Mutating a nanobody against a Cupriavidus transcriptional regulator

The surface that the nanobody covered on this Cupriavidus transcriptional regulator was mostly helical, with a short loop along one side. It was rich in alanine, with leucine, valine and threonine mixed in and a few acidic side chains nearby.

Target sequence: MNTPLNQSALASAVDALGGLSKAATALNVTTNRLANWLKRGVPAERCPDIEAATGVPCEVLRPDVNWQVLRRIPTHVHSNGELQQSVVSGDER

Starting nanobody (VHH): QVQLVETGGGLVQTGGSLRLSCKASGRTFVAFDMGWFRQAPGKERDFVAKISRRSGSTTYADSVKGRFTISRDNASNMVYLLMNNLKPEDTAVYYCAAQPAYLNLPMRPENVRYWGQGTQVTVSS

A model of the two together, with the target as the first chain:
């Protein structure tokens, strides 16, 4: 269990927004989804949006993801059709 | 990405008033403390005022207390600085600033995530 519970940066952002229900509204996500994110982490694909809304870095939201590599790899399509690295989450919650 | 754009600066005489506006563009403004800094020529960027996201509480530099009022409208993504009884010492470029609310820290330049481009305020005698 990663325990980013009541001391996590995301939990602090939720508190600054007035609690789970108000934060879910402000972040445009369901309350159940936000509660799950506080327990299990934000999906990697949503981390940039949550960082923009709260200022909590992606590296703090998901320290298990190598964000430096993902950001340095251009989103380019190779001439042979190989798909470039995307920022799509490897986890779904 | 958040962009902060200040308006409302200009030339005003001593004793006059101005209201600065800061519009936050983009989809994110919701969990930031907002504030104003100012920088006179040849000086460091100095704190002016802060308004907290969570509580709406305000903090002011001693030099502007009683004369300046910060406010925010979260629905329109606007922050305002009403400046009354202006003095020549208030002449500066004024910057809107956004600091992540989750930090729970005083508003200082090193903690600010987004800065506006600044708007000039000039107070003549």
């Amino acid at each position: 269990m990663n325990t980013p519970l009541n001391q996590s940066a995301l939990a602090s952002a939720v508190d600054a927004l007035g609690g789970l229900s108000k934060a879910a509204t402000a972040l445009n996500v369901t309350t159940n989804r936000l509660a799950n994110w506080l327990k299990r982490g934000v999906p990697a694909e949503r981390c940039p949006d949550i960082e923009a809304a709260t200022g909590v870095p992606c590296e703090v939201l998901r320290p298990d993801v190598n964000w430096q590599v993902l950001r340095r790899i251009p989103t380019h399509v190779h001439s042979n059709g190989e798909l470039q690295q995307s920022v799509v989450s490897g986890d779904e919650r | 990405q958040v962009q902060l754009v200040e308006t409302g600066g200009g030339l005003v005489q001593t004793g006059g008033s101005l209201r600065l506006s800061c519009k936050a563009s983009g989809r994110t403004f919701v969990a930031f403390d907002m504030g104003w800094f100012r920088q006179a020529p040849g000086k460091e960027r100095d704190f002016v005022a802060k308004i907290s996201r969570r509580s709406g509480s305000t903090t002011y530099a001693d030099s502007v207390k009683g004369r300046f009022t910060i406010s925010r409208d979260n629905a329109s993504n606007m922050v305002y600085l009403l400046m009354n009884n202006l003095k020549p010492e208030d002449t500066a470029v004024y910057y809107c600033a956004a600091q992540p609310a989750y930090l729970n820290l005083p508003m200082r330049p090193e903690n600010v995530r987004y800065w506006g481009q600044g708007t000039q305020v000039t107070v003549s005698s």

All structures and binding outcomes here were computational predictions, and none was measured. Residues are numbered sequentially along each chain, not by an antibody scheme. Each mutant was built from the current lead, the best design up to that point, and compared with it.

Mutant 1. R54E and P100T were introduced together into the starting nanobody. Binder R54, in CDR2, had formed a salt bridge with target D15 and rested against A16, while binder P100, in CDR3, lay against target G55. The predicted interface was far less stable, and the mutant could not be placed reliably on the target. Glutamate next to D15 would turn attraction into repulsion, and losing proline could loosen CDR3, but the two effects could not be separated.

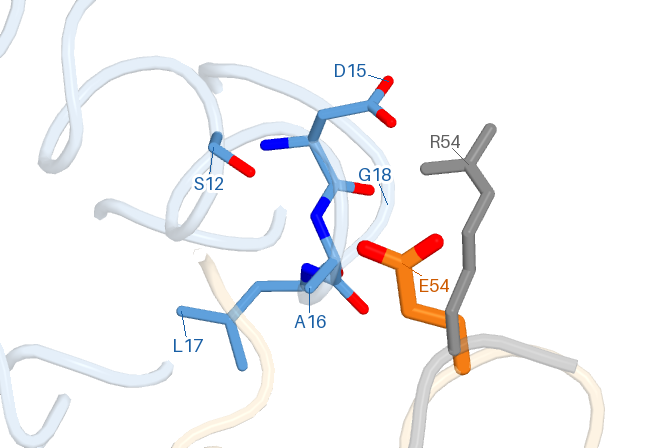
R54E on the earlier pose near target D15 and A16, with the old side chain gray, the new one orange and target residues blue. These views use one predicted model apiece and draw its polar contacts as dashes; the text goes by what most predictions agree on, which may be fewer bonds.

Mutant 2. A31F enlarged a CDR1 residue that had touched target L17 and T54 and made a backbone-to-backbone hydrogen bond with target A53. This mutant was predicted to underperform the current lead and was dropped. The ring reached target A13, L17, A23, A26, L27 and T54, but the backbone bond disappeared. Binder T28 and Y114 gained hydrogen bonds to the backbones of target A53 and A52, respectively. The wider contacts did not explain the decline, although fitting the ring may have shifted the loop unfavorably.

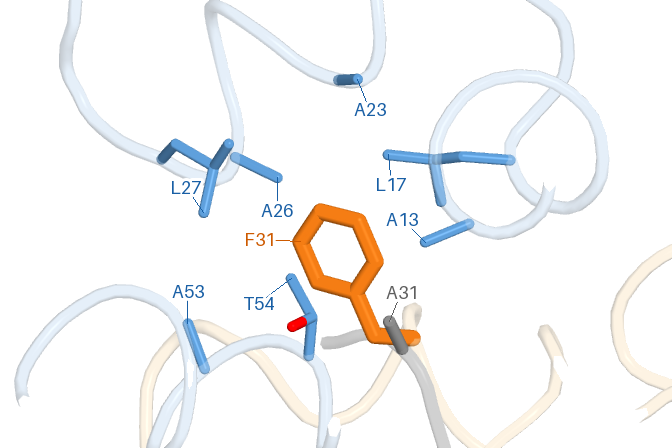
A31F among target A13, L17, A23, A26, L27 and T54.

Mutant 3. R54I put a branched hydrocarbon in place of the binder arginine that paired with target D15 and touched A16. Modelled binding deteriorated sharply. Isoleucine lay against target A16 and L17, but the salt bridge was gone, as was a backbone hydrogen bond from binder Y102 to target S12. Nonpolar contact apparently could not replace the charge pair, which also fitted the result with glutamate.

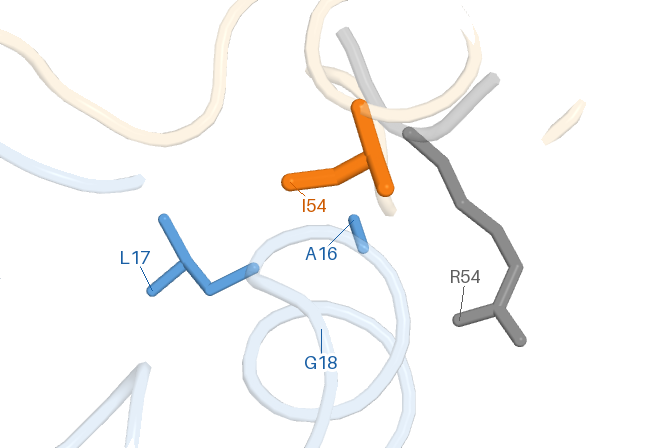
R54I beside target A16, L17 and G18, with the old binder laid onto the new pose.

Mutant 4. Y102D changed the CDR3 tyrosine that lay across target A9, S12, A13, G55 and V56 and whose backbone hydrogen-bonded to S12. Computationally, the mutant bound much less favorably than the current lead, and no dependable binding arrangement emerged. Aspartate is short and costly to remove from water, so it was probably a poor substitute for a broad ring on this largely nonpolar patch.

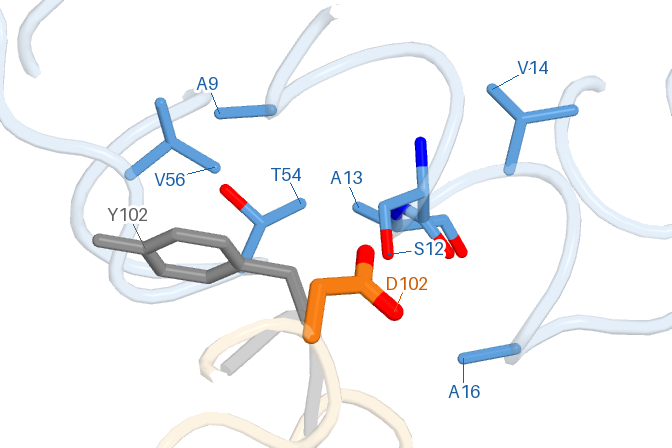
Y102D on the earlier pose, near target A9, S12, A13 and V56.

Mutant 5. Y102Q offered a longer, uncharged side chain at the same binder position, where tyrosine spanned the target helix around S12 and the loop at G55 and V56. Predicted engagement of the target was greatly reduced, and the docking was again uncertain. Negative charge alone was therefore unlikely to explain the aspartate result. Both substitutions removed the aromatic surface.

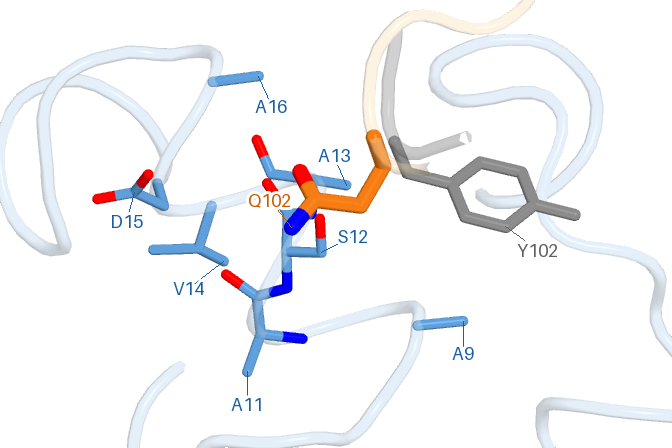
Y102Q on the earlier pose, alongside target A9, S12, A13 and A16.

Mutant 6. V30G removed a CDR1 side chain that had been in contact with target L17 and A26. The predicted interface was more stable, and this mutant became the current lead. Glycine only grazed target A16 and L17, but its neighbors rearranged: binder R27 and T28 settled against target A26, and T28 hydrogen-bonded to the backbone of target A53. Binder A31 lost its backbone bond to A53, and binder Y102 lost its bond to target S12 and its contact with A13. A smaller, more flexible residue may have let CDR1 seat itself better, outweighing those losses.

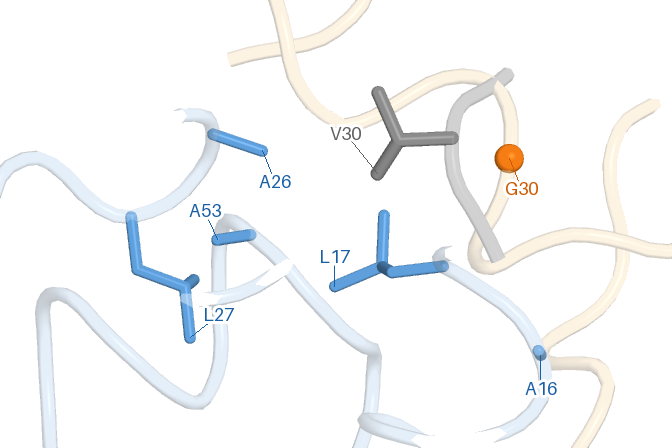
V30G near target A16, L17, A26, L27 and A53.

Mutant 7. P100I and Y102K altered CDR3 together in the V30G lead. Binder P100 had touched target G55, and binder Y102 had covered target A9, S12, G55, V56 and P57. The mutant was predicted to underperform the current lead by a wide margin, and its position on the target was unresolved. Losing the tyrosine could have been enough, judging by the earlier single mutations, so the role of proline remained open.

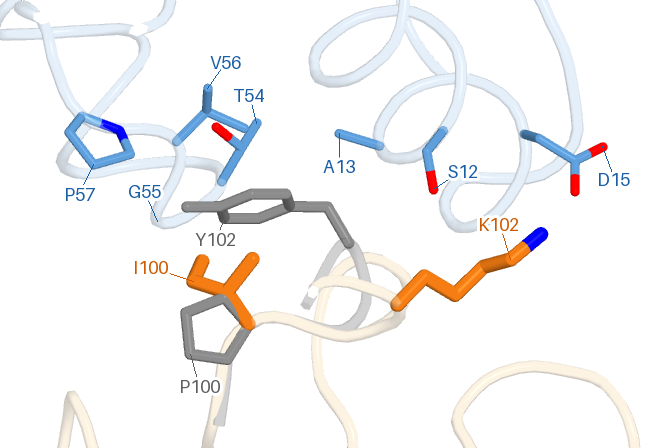
Y102K and P100I on the earlier pose, near target S12, A13, G55, V56 and P57.

Mutant 8. R27D was combined with Y102Q. Binder R27, in CDR1, had formed a salt bridge with target D49 in the starting design but now rested on target A26. Binder Y102 still stretched from target A9 and S12 to the loop from G55 to P57. Computed binding deteriorated steeply, leaving no trustworthy model of the complex. Because Y102Q alone had been damaging in the starting design, this pair revealed little about reversing the charge at position 27.

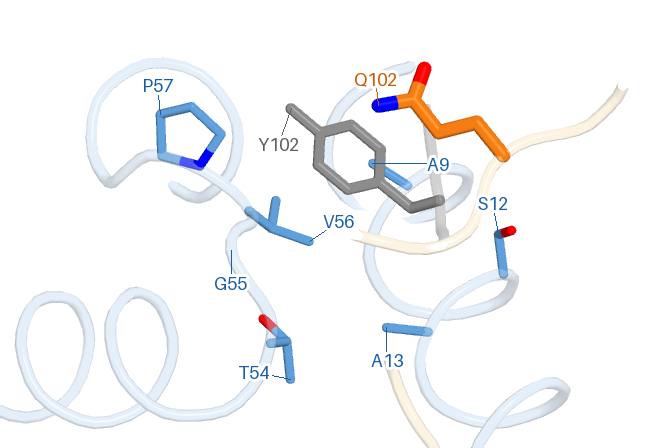
Y102Q on the earlier pose, near target A9, S12, G55, V56 and P57.

Mutant 9. R27L changed only the binder arginine that leaned on target A26, making it shorter and nonpolar. In the calculation, this mutant bound far less favorably than the current lead and could not be docked with confidence. Leucine would seem a reasonable partner for alanine, so that contact did not account for the drop. The reach or charge of arginine may have mattered.

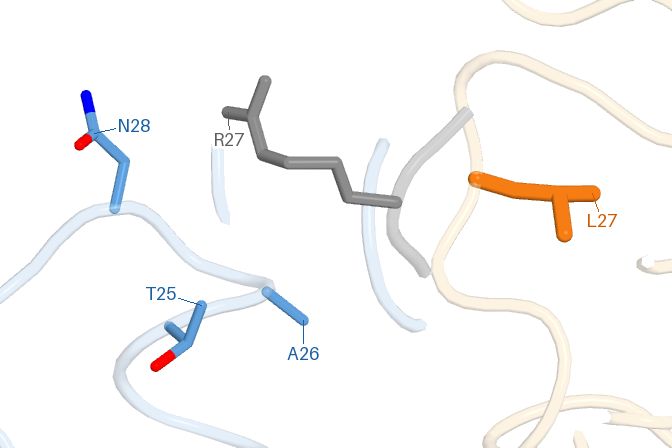
R27L on the earlier pose, beside target T25, A26 and N28.

Mutant 10. Y102R placed a long, positively charged side chain where the binder tyrosine met target A9, S12, G55, V56 and P57. Expected engagement fell far below that of the current lead, with no well-defined placement. Arginine is large and has a flat end group, so size alone seemed insufficient. Every replacement tried here was more polar than tyrosine and lacked its ring, suggesting that the patch preferred an aromatic face.

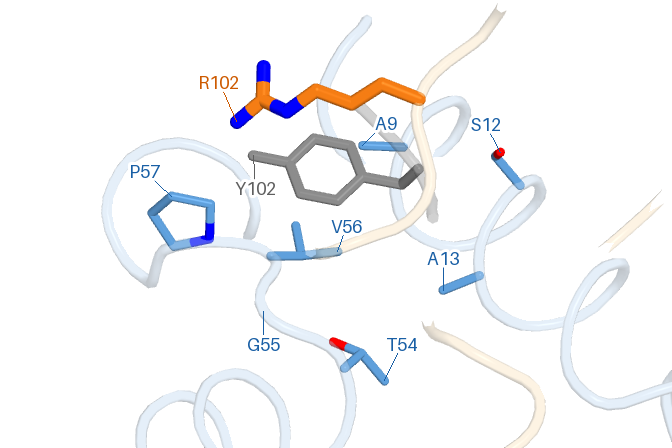
Y102R on the earlier pose, near target A9, S12, G55, V56 and P57.

Mutant 11. A31F and F32W enlarged adjacent CDR1 residues. Binder A31 had touched target L17 and T54, and binder F32 had touched target A53 and T54. The modelled interface was more stable, and both mutations joined V30G in the current lead. F31 nestled among target A13, L17, A23, L27, A53 and T54. W32 kept the contacts of the old ring, reached target G55 and hydrogen-bonded to the backbone of target A53. Binder R53 moved its hydrogen bond from the backbone of target A16 to that of L17, against which it also packed. Binder Y102 regained target A13, while binder T28 lost its contact with target A26 and its bond to target A53. Since A31F alone had set back the starting design, context probably mattered: G30 may have made room for the ring, or W32 may have supplied the gain. No mutant distinguished these explanations.

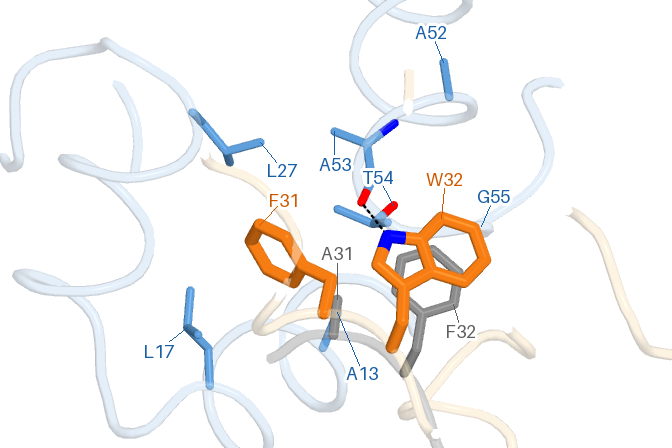
A31F and F32W against target A13, L17, L27, A53, T54 and G55.

Mutant 12. T28Q lengthened a CDR1 residue that sat against target A53. The mutant was predicted to underperform the current lead and was not kept. Glutamine still touched A53, so the contacts offered no clear explanation. The compact, branched threonine may have supported the loop's shape better.

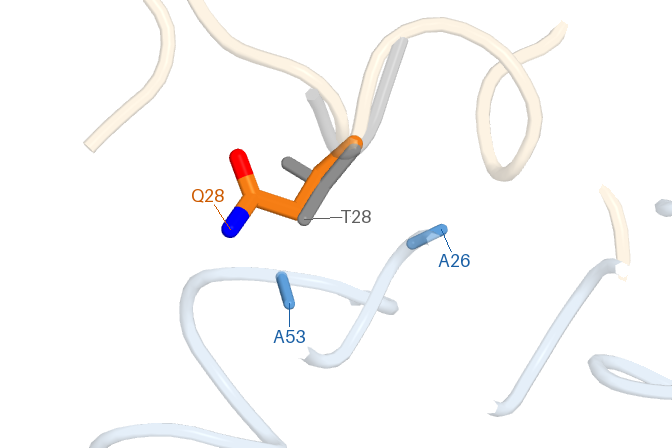
T28Q near target A26 and A53.

Mutant 13. G30V restored the original valine, and R53Y added a ring to CDR2. Binder G30 had only brushed target L17, while binder R53 had lain against L17 and hydrogen-bonded to its backbone. Predicted binding deteriorated severely, and no convincing complex was obtained. Valine might have crowded the enlarged F31, or tyrosine might have fitted poorly beside L17. Neither mutation was tested alone in this background.

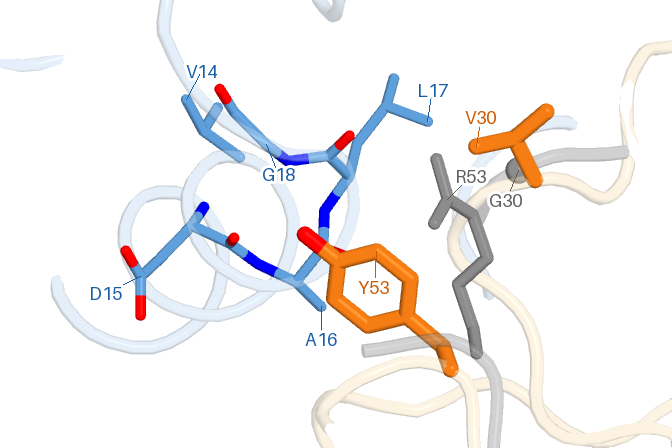
R53Y and G30V on the earlier pose, near target A16, L17 and G18.

Mutant 14. F31Y added a hydroxyl to the binder ring surrounded by target A13, L17, A23, L27, A53 and T54. Computationally, the mutant bound much less favorably than the current lead, and its orientation was left in doubt. The hydroxyl probably found too little room, or no hydrogen-bonding partner, in this mostly nonpolar hollow.

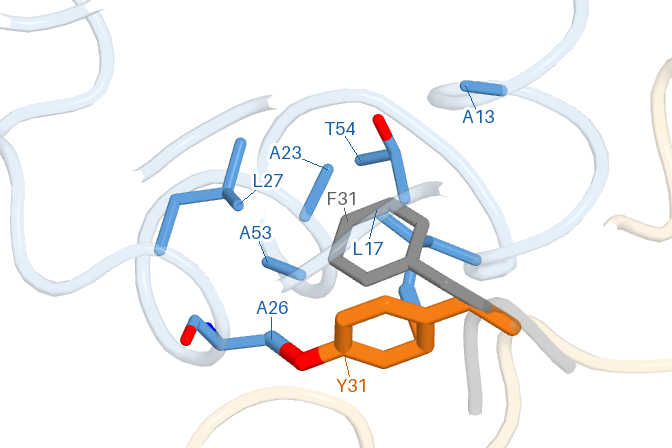
F31Y among target A13, L17, A23, L27, A53 and T54.

Mutant 15. R53Q shortened and neutralized the binder arginine that contacted target L17 and hydrogen-bonded to its backbone. Predicted engagement improved, and the mutation was carried into the current lead. Glutamine made only glancing contact with target A16 and L17, so no new interaction explained the gain. Arginine may have cost more in lost hydration and flexibility than its hydrogen bond repaid.

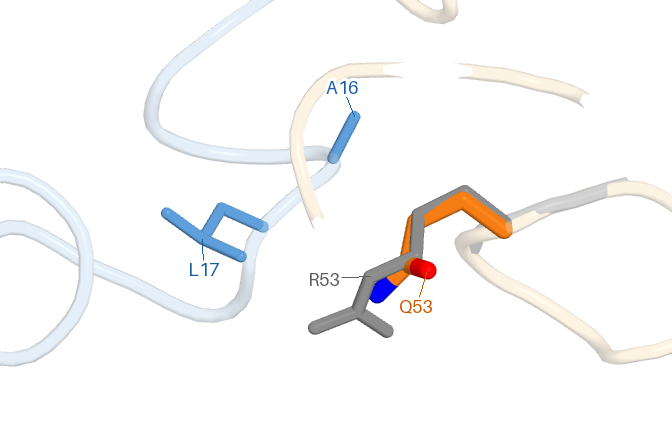
R53Q beside target A16 and L17.

Mutant 16. R27I replaced the binder arginine that by now both touched target A26 and hydrogen-bonded to the backbone of target T25. The computed interface was less stable, and arginine was retained. Isoleucine made no consistent contact with the target. Binder T28 picked up target A26 and binder R113 bonded to the backbone of target G55, but packing was lost between binder W32 and target A53 and between R113 and target E51. Binder Y114 also lost its bond to the backbone of target A52. As with leucine, a shorter nonpolar side chain seemed unable to secure this edge of the interface.

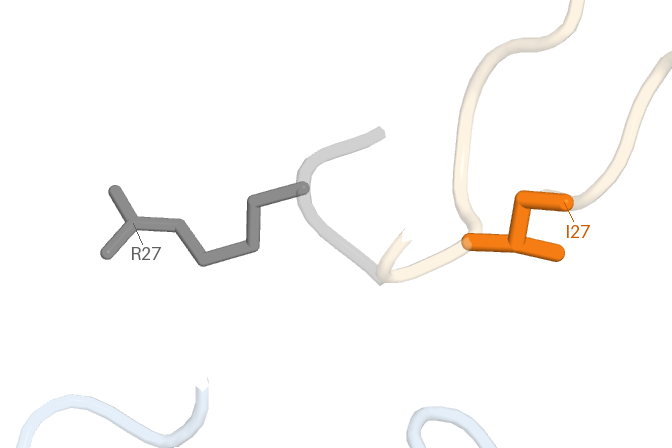
R27I, with the old binder laid onto the new pose and no target residue close enough to be drawn.

The best design overall was mutant 15, carrying V30G, A31F, F32W and R53Q. It was predicted to bind far better than the starting nanobody, with a confidently modelled interface.

Final sequence: QVQLVETGGGLVQTGGSLRLSCKASGRTFGFWDMGWFRQAPGKERDFVAKISQRSGSTTYADSVKGRFTISRDNASNMVYLLMNNLKPEDTAVYYCAAQPAYLNLPMRPENVRYWGQGTQVTVSS

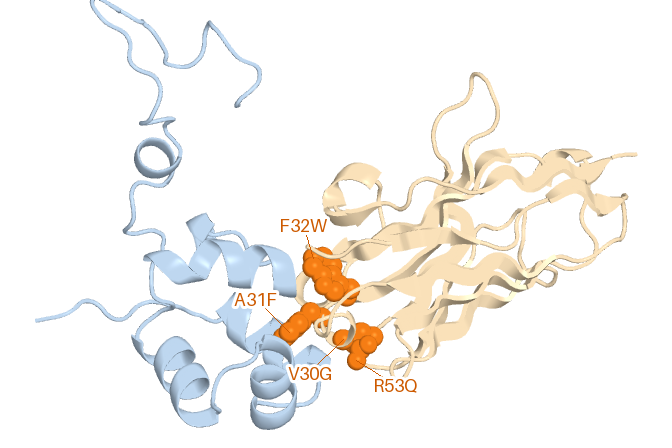
The whole final complex, with the target pale blue, the binder pale orange and side chains that differ from the start as orange spheres.

The predictions favored a binder that covered this alanine-rich surface with aromatic rings. Binder F31 occupied the hollow around target L17 and L27, and W32 lay over target A53 to G55 with a backbone hydrogen bond, although their benefit appeared only as a pair and alongside G30. Binder Y102 bridged the target helix at A9 to A13 and the loop at G55 and V56. Arginines served around this core, with binder R54 pairing with target D15 and binder R27 reaching target T25 and A26. Binder R113 paired with target E51, but it was never mutated, and P100 was never changed alone.

At the binder's supporting positions, the models preferred glycine at 30, threonine at 28 and glutamine at 53, even though G30 and Q53 made little contact. They disfavored polar or charged replacements for Y102, a hydroxyl on F31, and aliphatic side chains in place of R27 or R54.